# Shaping a nanobody against a Pseudomonas histidine kinase

The starting design is a 123-residue nanobody that sets all three of its CDR loops against a largely helical surface of a Pseudomonas histidine kinase. The target sequence may represent just one domain of that protein.

Target sequence: MKDIQKDLQTTANDLESISLNLAGHAVFLQHSIHARDAADVSQQVIKLQDTVDDLRTVADRIKP

Starting nanobody: QVQLVESGGGLAKPGGSLRLSCVATGTINGINVAGWYRQAPGKDRELVAEIASMGATNYADSVKGRFTISRDDAKNAVYLQMSDLKSEDTAVYYCNIFIIIRRGGPLETLDYWGQGTRVTVSS

This is the structural model for those sequences.
């Protein structure tokens, strides 16, 4: 069970890193006059961050 | 905090070259978007070039084919190679970076600007 908790935490951290990189691309797309694509990417960032939060909540419920 | 140090500006002749450097110092976790802007006397600041963390670039039409933006993430540095300089390129050049973080809540976008480095292109 500790290995599963660590795997969830590691996955959540990796997904959060990806979401921040995508948020940066949304800024870049907005500057390049691709506002619809920027908004679509930003929406996916929010979904990833919700998933990060869910994974961390599940990981916190796993007892050592 | 984050500080941007620009260098490499100066005087050039038409057709010449300059290389601008911008180094971010301080506590940072990485640069998401970096770019160069310029402001000529009596004009608004304009985007010259920008580069995303995965390498995508965007250039103003007036500099395409003459300027190249690059980055070195190990040094937190951004570069602008300027070639075939023209008098219209005379301006103060500003480095700009965006850093995007999350501290358990909404996204935070941190926007930093350098103090500028002057480029003068004259006969």
């Amino acid at each position: 069970m500790k290995d599963i908790q660590k795997d969830l935490q590691t996955t959540a951290n990796d997904l959060e890193s990806i979401s921040l990189n995508l948020a940066g691309h949304a800024v870049f797309l907005q500057h390049s006059i691709h506002a619809r694509d920027a908004a679509d990417v930003s929406q996916q960032v929010i979904k990833l961050q919700d998933t990060v939060d869910d994974l961390r909540t599940v990981a916190d419920r796993i007892k050592p | 905090q984050v500080q941007l140090v620009e260098s490499g500006g100066g005087l050039a002749k038409p057709g010449g070259s300059l290389r601008l450097s911008c180094v971010a110092t301080g506590t940072i976790n990485g640069i998401n978007v970096a770019g160069w802007y310029r402001q000529a006397p009596g004009k608004d600041r304009e985007l010259v070039a920008e580069i995303a963390s995965m390498g995508a670039t965007n250039y103003a039409d007036s500099v395409k084919g003459r300027f190249t933006i690059s980055r070195d993430d190990a040094k937190n540095a951004v570069y602008l190679q300027m070639s075939d300089l023209k008098s219209e390129d005379t301006a103060v050049y500003y480095c700009n970076i965006f850093i995007i973080i999350r501290r358990g809540g909404p996204l935070e976008t941190l926007d930093y600007w350098g103090q500028g480095t002057r480029v003068t292109v004259s006969s």

Residues are numbered sequentially along each chain, without an antibody numbering scheme. In CDR1, N32 hydrogen-bonds to the backbone of target L20, and V33 rests against target G24 and V27. In CDR2, E50, A52, A56 and N58 gather around target F28, with hydrogen bonds from E50 to target H31 and from N58 to target S32.

In CDR3, F98 lies against target V27 and H31, I100 against target A23, and L107 against target Q49. Binder R102 forms salt bridges with target E16 and D53, touches target Q49, and sits near the like charge of target R56.

All structures and outcomes here are computed predictions, untested by experiment. Each variant is built from the best design so far and compared with it.

## Variant 1

Problem: What happens with I101T and R102H in CDR3?

Solution: The variant ranks worse and is dropped. I101 only grazed target L20, whereas R102 paired with target E16 and D53. The variant cannot be placed reliably, so its contacts are unknown, but a shorter, mostly neutral histidine is probably a poor partner for those acids.

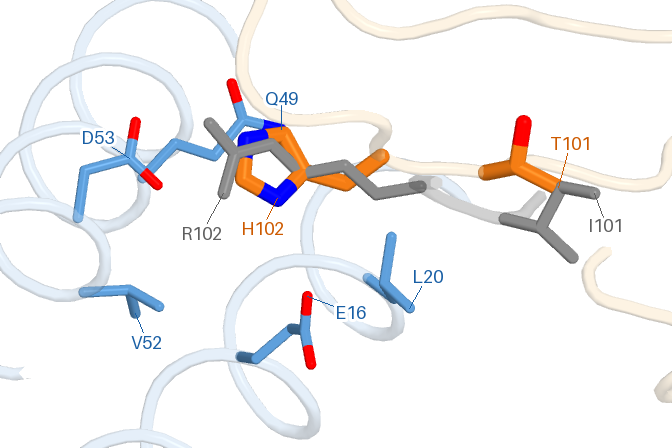
R102H and I101T, with old side chains in gray, new ones in orange, and target E16, L20, Q49 and D53 in blue. The close-ups each come from a single predicted structure, whose polar contacts are dashed; the text follows the consensus of the predictions, so the two can differ.

## Variant 2

Problem: How does S53L in CDR2 fare alongside R102L in CDR3?

Solution: The calculation disfavors the pair, and neither change is kept. S53 only brushed target N21. No dependable binding arrangement emerges, plausibly because leucine at 102 has no charge to offer the target's acids.

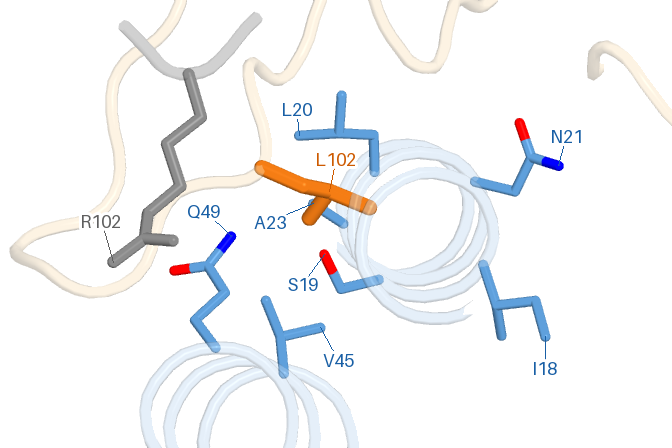
R102L, overlaid on the earlier design's pose, near target L20, A23, V45 and Q49.

## Variant 3

Problem: What follows from M54I in CDR2 with R102G in CDR3?

Solution: The changes are predicted to weaken binding and are discarded. M54 had no stable target contact, so suspicion falls on glycine, which removes the charged side chain and may loosen the loop. The new contacts are uncertain.

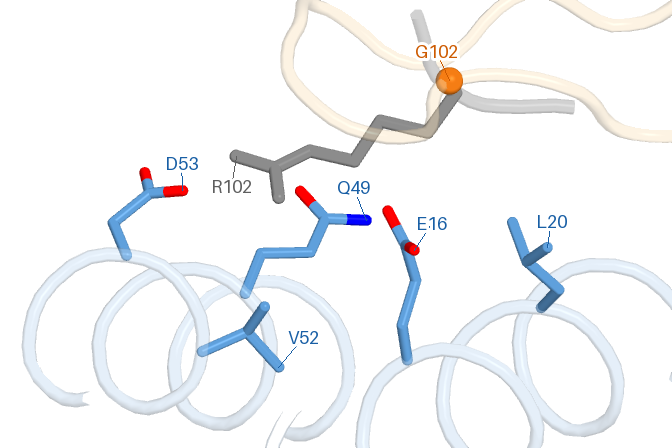
R102G with target E16, L20, Q49 and D53.

## Variant 4

Problem: What do T57H in CDR2 and I101K in CDR3 do?

Solution: They are predicted to be tolerated, ranking about the same, and are not adopted. Before and after, position 57 only skims target F28 and position 101 only skims target L20. Such marginal contact may explain why even a new charge matters little.

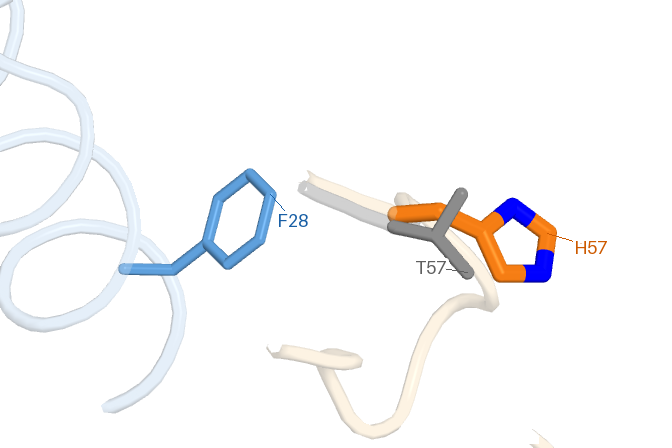
T57H beside target F28.

## Variant 5

Problem: How does the design respond to F98Y and R102P in CDR3?

Solution: It ranks worse, so the starting design stays. F98 lay against target V27 and H31, but the variant has no trustworthy placement for comparison. Proline cannot form arginine's salt bridges and constrains the backbone, either of which could be costly.

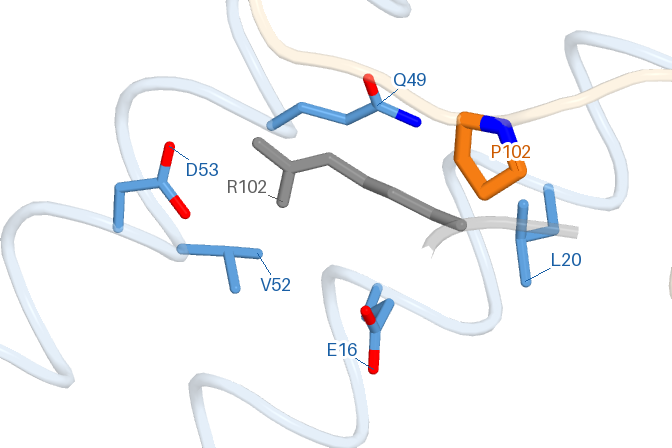
R102P with target E16, L20, Q49 and D53.

## Variant 6

Problem: What if F98Y is paired with R102L?

Solution: This pair is also predicted to be damaging and is set aside. Its contacts are unresolved. Every variant lacking R102 has so far lost ground, which suggests that the salt bridges matter and leaves tyrosine's own effect open.

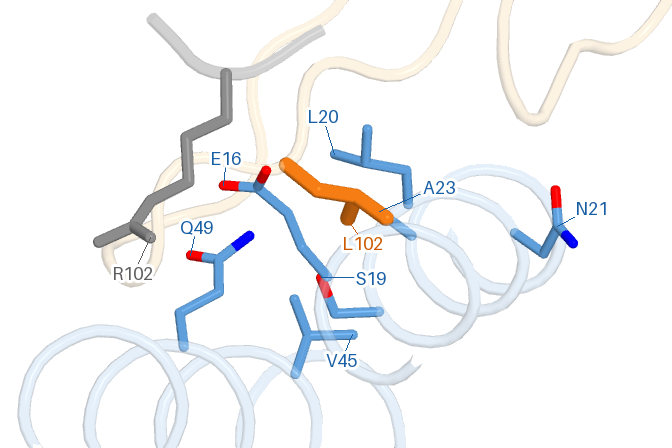
R102L, superimposed on the earlier design's pose, with target E16, L20, V45 and Q49.

## Variant 7

Problem: What is the effect of V33L in CDR1 with A52T in CDR2?

Solution: The variant ranks better and becomes the best design so far. L33 keeps contact with target V27 and trades target G24 for F28. T52 retains target F28 and adds H25, while binder S53 gains a hydrogen bond to target N21. Slightly larger side chains seem to fill the space around the target's aromatic ring, though neither change can be credited alone.

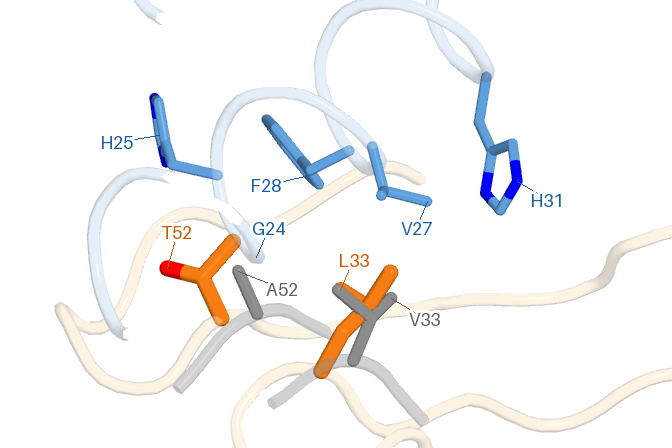
V33L and A52T with target G24, H25, V27 and F28.

## Variant 8

Problem: What does N32R in CDR1 do on its own?

Solution: It ranks far worse and is rejected. N32 hydrogen-bonded to the backbone of target L20, and with arginine the nanobody finds no convincing position. A compact amide probably suits this close approach to the helix better than a long, charged side chain.

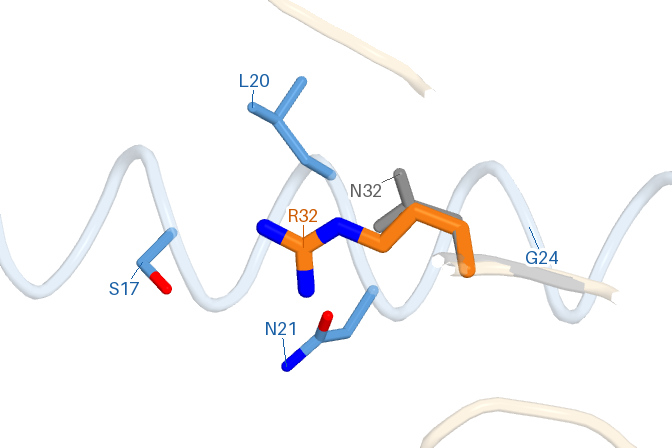
N32R, overlaid on the earlier design's pose, near target S17, L20, N21 and G24.

## Variant 9

Problem: How do N32L in CDR1 and L107F in CDR3 fare?

Solution: The calculation strongly disfavors them, and both are dropped. Leucine is close to asparagine in size, but its side chain cannot hydrogen-bond to target L20. Phenylalanine adds bulk where L107 met target Q49. Either could be responsible, and the new interface is too uncertain to tell.

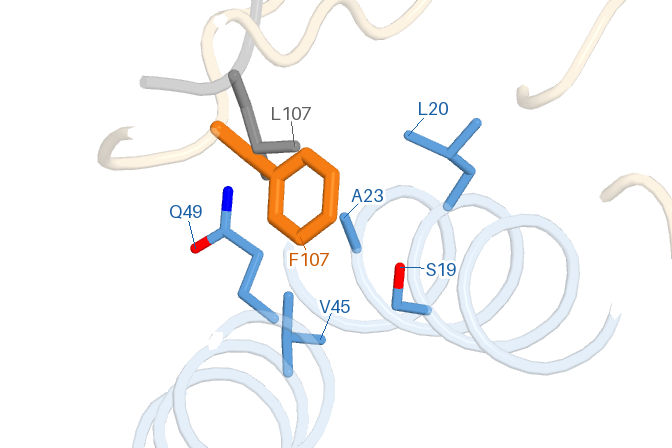
L107F with target L20, A23, V45 and Q49.

## Variant 10

Problem: What comes of T52Y in CDR2 with L107S in CDR3?

Solution: Binding is predicted to weaken greatly, so neither is kept. Tyrosine may be too large for the place T52 occupied against target H25 and F28, while serine offers target Q49 less surface than leucine. There is no reliable structure to confirm either idea.

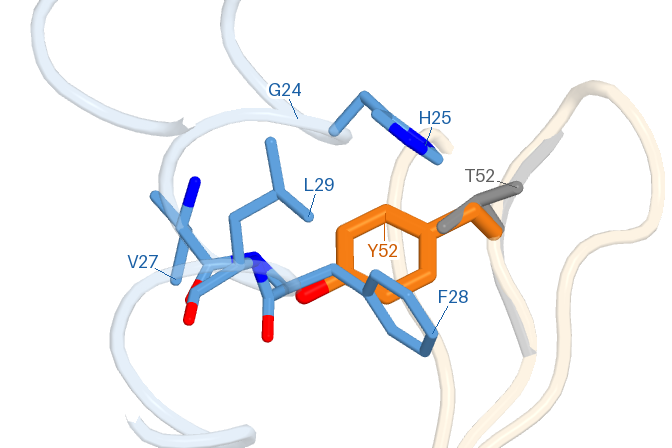
T52Y, superimposed on the earlier design's pose, with target G24, H25, F28 and L29.

## Variant 11

Problem: Where do N32D in CDR1 and N58A in CDR2 leave the design?

Solution: The variant ranks worse and is discarded. Its placement is unclear, but both changes could cost hydrogen bonds. Aspartate lacks the amide donor likely used at the backbone of target L20, and alanine has no polar side chain for target S32.

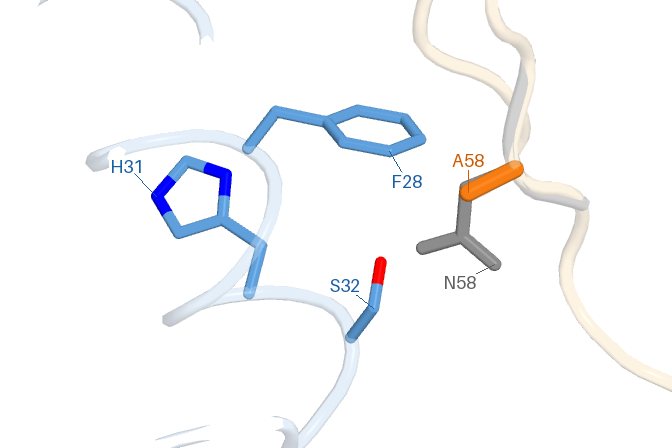
N58A, overlaid on the earlier design's pose, with target F28, H31 and S32.

## Variant 12

Problem: What does N58Q in CDR2 do on its own?

Solution: It is predicted to strengthen binding and is carried forward. Glutamine still leans on target F28, but its hydrogen bond goes to that residue's backbone instead of target S32. The extra methylene apparently lets the same amide group reach a better partner.

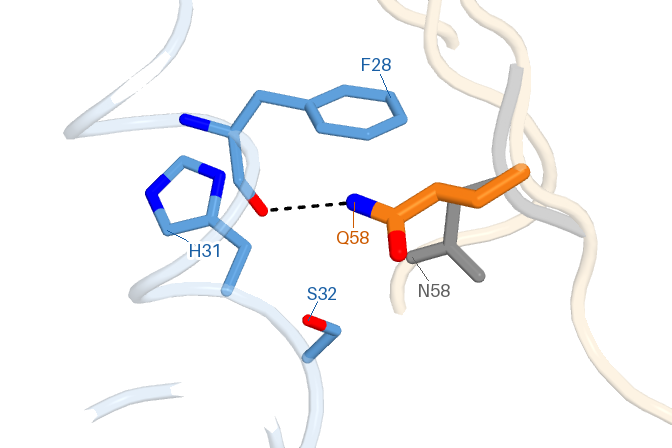
N58Q with target F28, H31 and S32.

## Variant 13

Problem: What happens with Q58K in CDR2 and L107I in CDR3?

Solution: The pair is disfavored by the calculation and is not kept. K58 touches target F28 and S32, and its hydrogen bond moves from the backbone of target F28 to that of H31. I107 only brushes target L20, A23 and Q49, where leucine sat against Q49. The shifted bond, the looser fit or both may explain the decline.

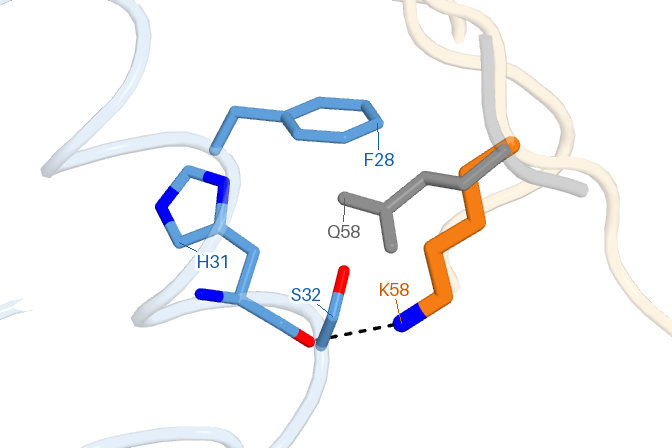
Q58K with target F28, H31 and S32.

## Variant 14

Problem: How does the design respond to T52V and Q58R in CDR2?

Solution: It ranks far worse, and the best design so far stands. Valine keeps threonine's shape but removes a hydroxyl near target H25 and F28. Arginine replaces the amide that bonded to the target backbone. With the new contacts unresolved, the cause remains open.

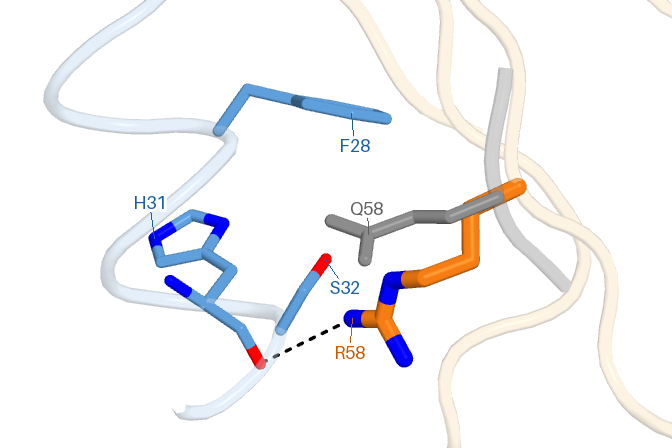
Q58R with target F28, H31 and S32.

## Variant 15

Problem: What follows from L33I in CDR1 with L107F in CDR3?

Solution: The changes are predicted to be highly damaging and are dropped. I33 keeps target V27 and F28 and adds G24, F107 leaves target Q49 for L20, A23 and V45, and binder T52 loses target H25. These contacts do not readily explain so large a fall, and they show that new hydrophobic contacts need not improve a design.

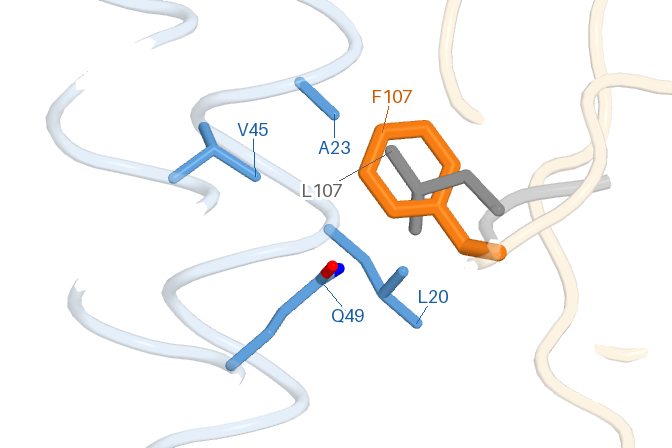
L107F with target L20, A23, V45 and Q49.

## Variant 16

Problem: How do A56V in CDR2 and R102V in CDR3 fare?

Solution: Together they rank worse, and neither is adopted. V56 adds target H25 to its contact with target F28. V102 sits against target L20 and Q49, but the salt bridges to target E16 and D53 are gone, which probably outweighs any gain at 56.

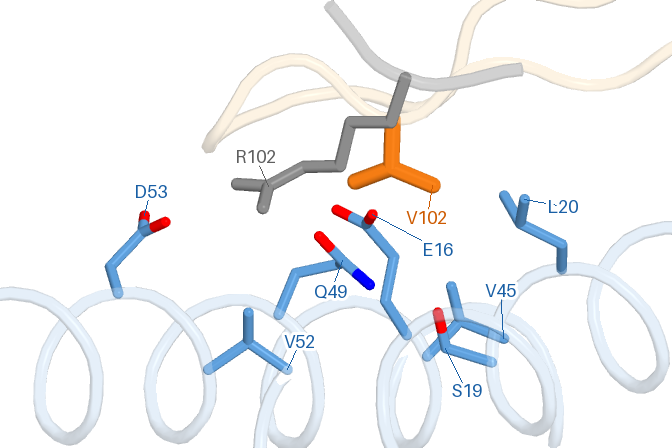
R102V with target E16, L20, Q49 and D53.

## Variant 17

Problem: What is the effect of S53A in CDR2 with F98Y in CDR3?

Solution: The calculation favors the pair, and both are carried forward. A53 rests against target N21 in place of serine's hydrogen bond. Binder N32 now hydrogen-bonds to that target residue, while binder M54 loses contact with it. Y98 keeps the contacts with target V27 and H31. The credit cannot be divided, but the result suggests that losing R102 drove the earlier setbacks involving F98Y.

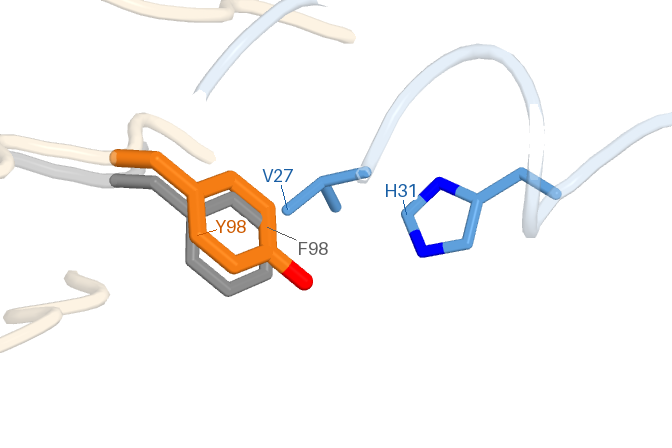
F98Y with target V27 and H31.

## Variant 18

Problem: What do M54F in CDR2 and D111E in CDR3 do?

Solution: They are predicted to be advantageous and are kept. M54 by now lies against target L22 and H25, and F54 instead covers target N21 and L22. Position 111 has no lasting target contact with either side chain. The broad ring offers a plausible explanation, but an indirect contribution from E111 cannot be excluded.

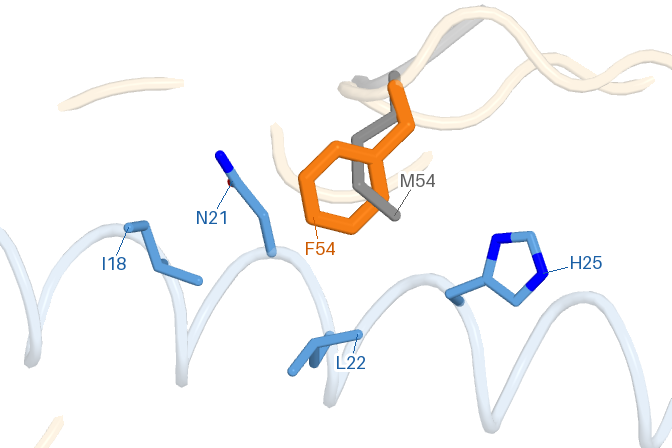
M54F with target I18, N21, L22 and H25.

## The final design and what the target wants

Variant 18 is the overall best. It carries V33L, A52T, S53A, M54F, N58Q, F98Y and D111E, ranks far better than the start, and has a confidently predicted interface.

Final nanobody: QVQLVESGGGLAKPGGSLRLSCVATGTINGINLAGWYRQAPGKDRELVAEITAFGATQYADSVKGRFTISRDDAKNAVYLQMSDLKSEDTAVYYCNIYIIIRRGGPLETLEYWGQGTRVTVSS

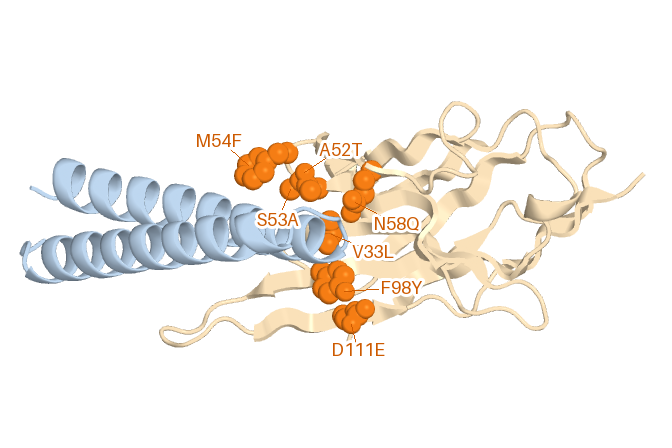
The whole final complex, with the target in pale blue, the binder in pale orange, and side chains that differ from the start as orange spheres.

The predictions favor a close fit around target F28, supplied by binder L33, E50, T52, A56 and Q58, with glutamine reaching the target backbone. Nearby, they favor a design with small A53 and aromatic F54 by target N21 and an aromatic residue at 98 against target V27 and H31.

They also favor keeping the polar anchors: a short amide at binder position 32 for the backbone of target L20, and arginine at 102 for target E16 and D53.

The clearest change to avoid is arginine at 32. The predictions also argue against other replacements of N32 or R102, tyrosine at 52, positive charge at 58, and replacing L107 beside target Q49, although those lessons come from paired changes and are less certain.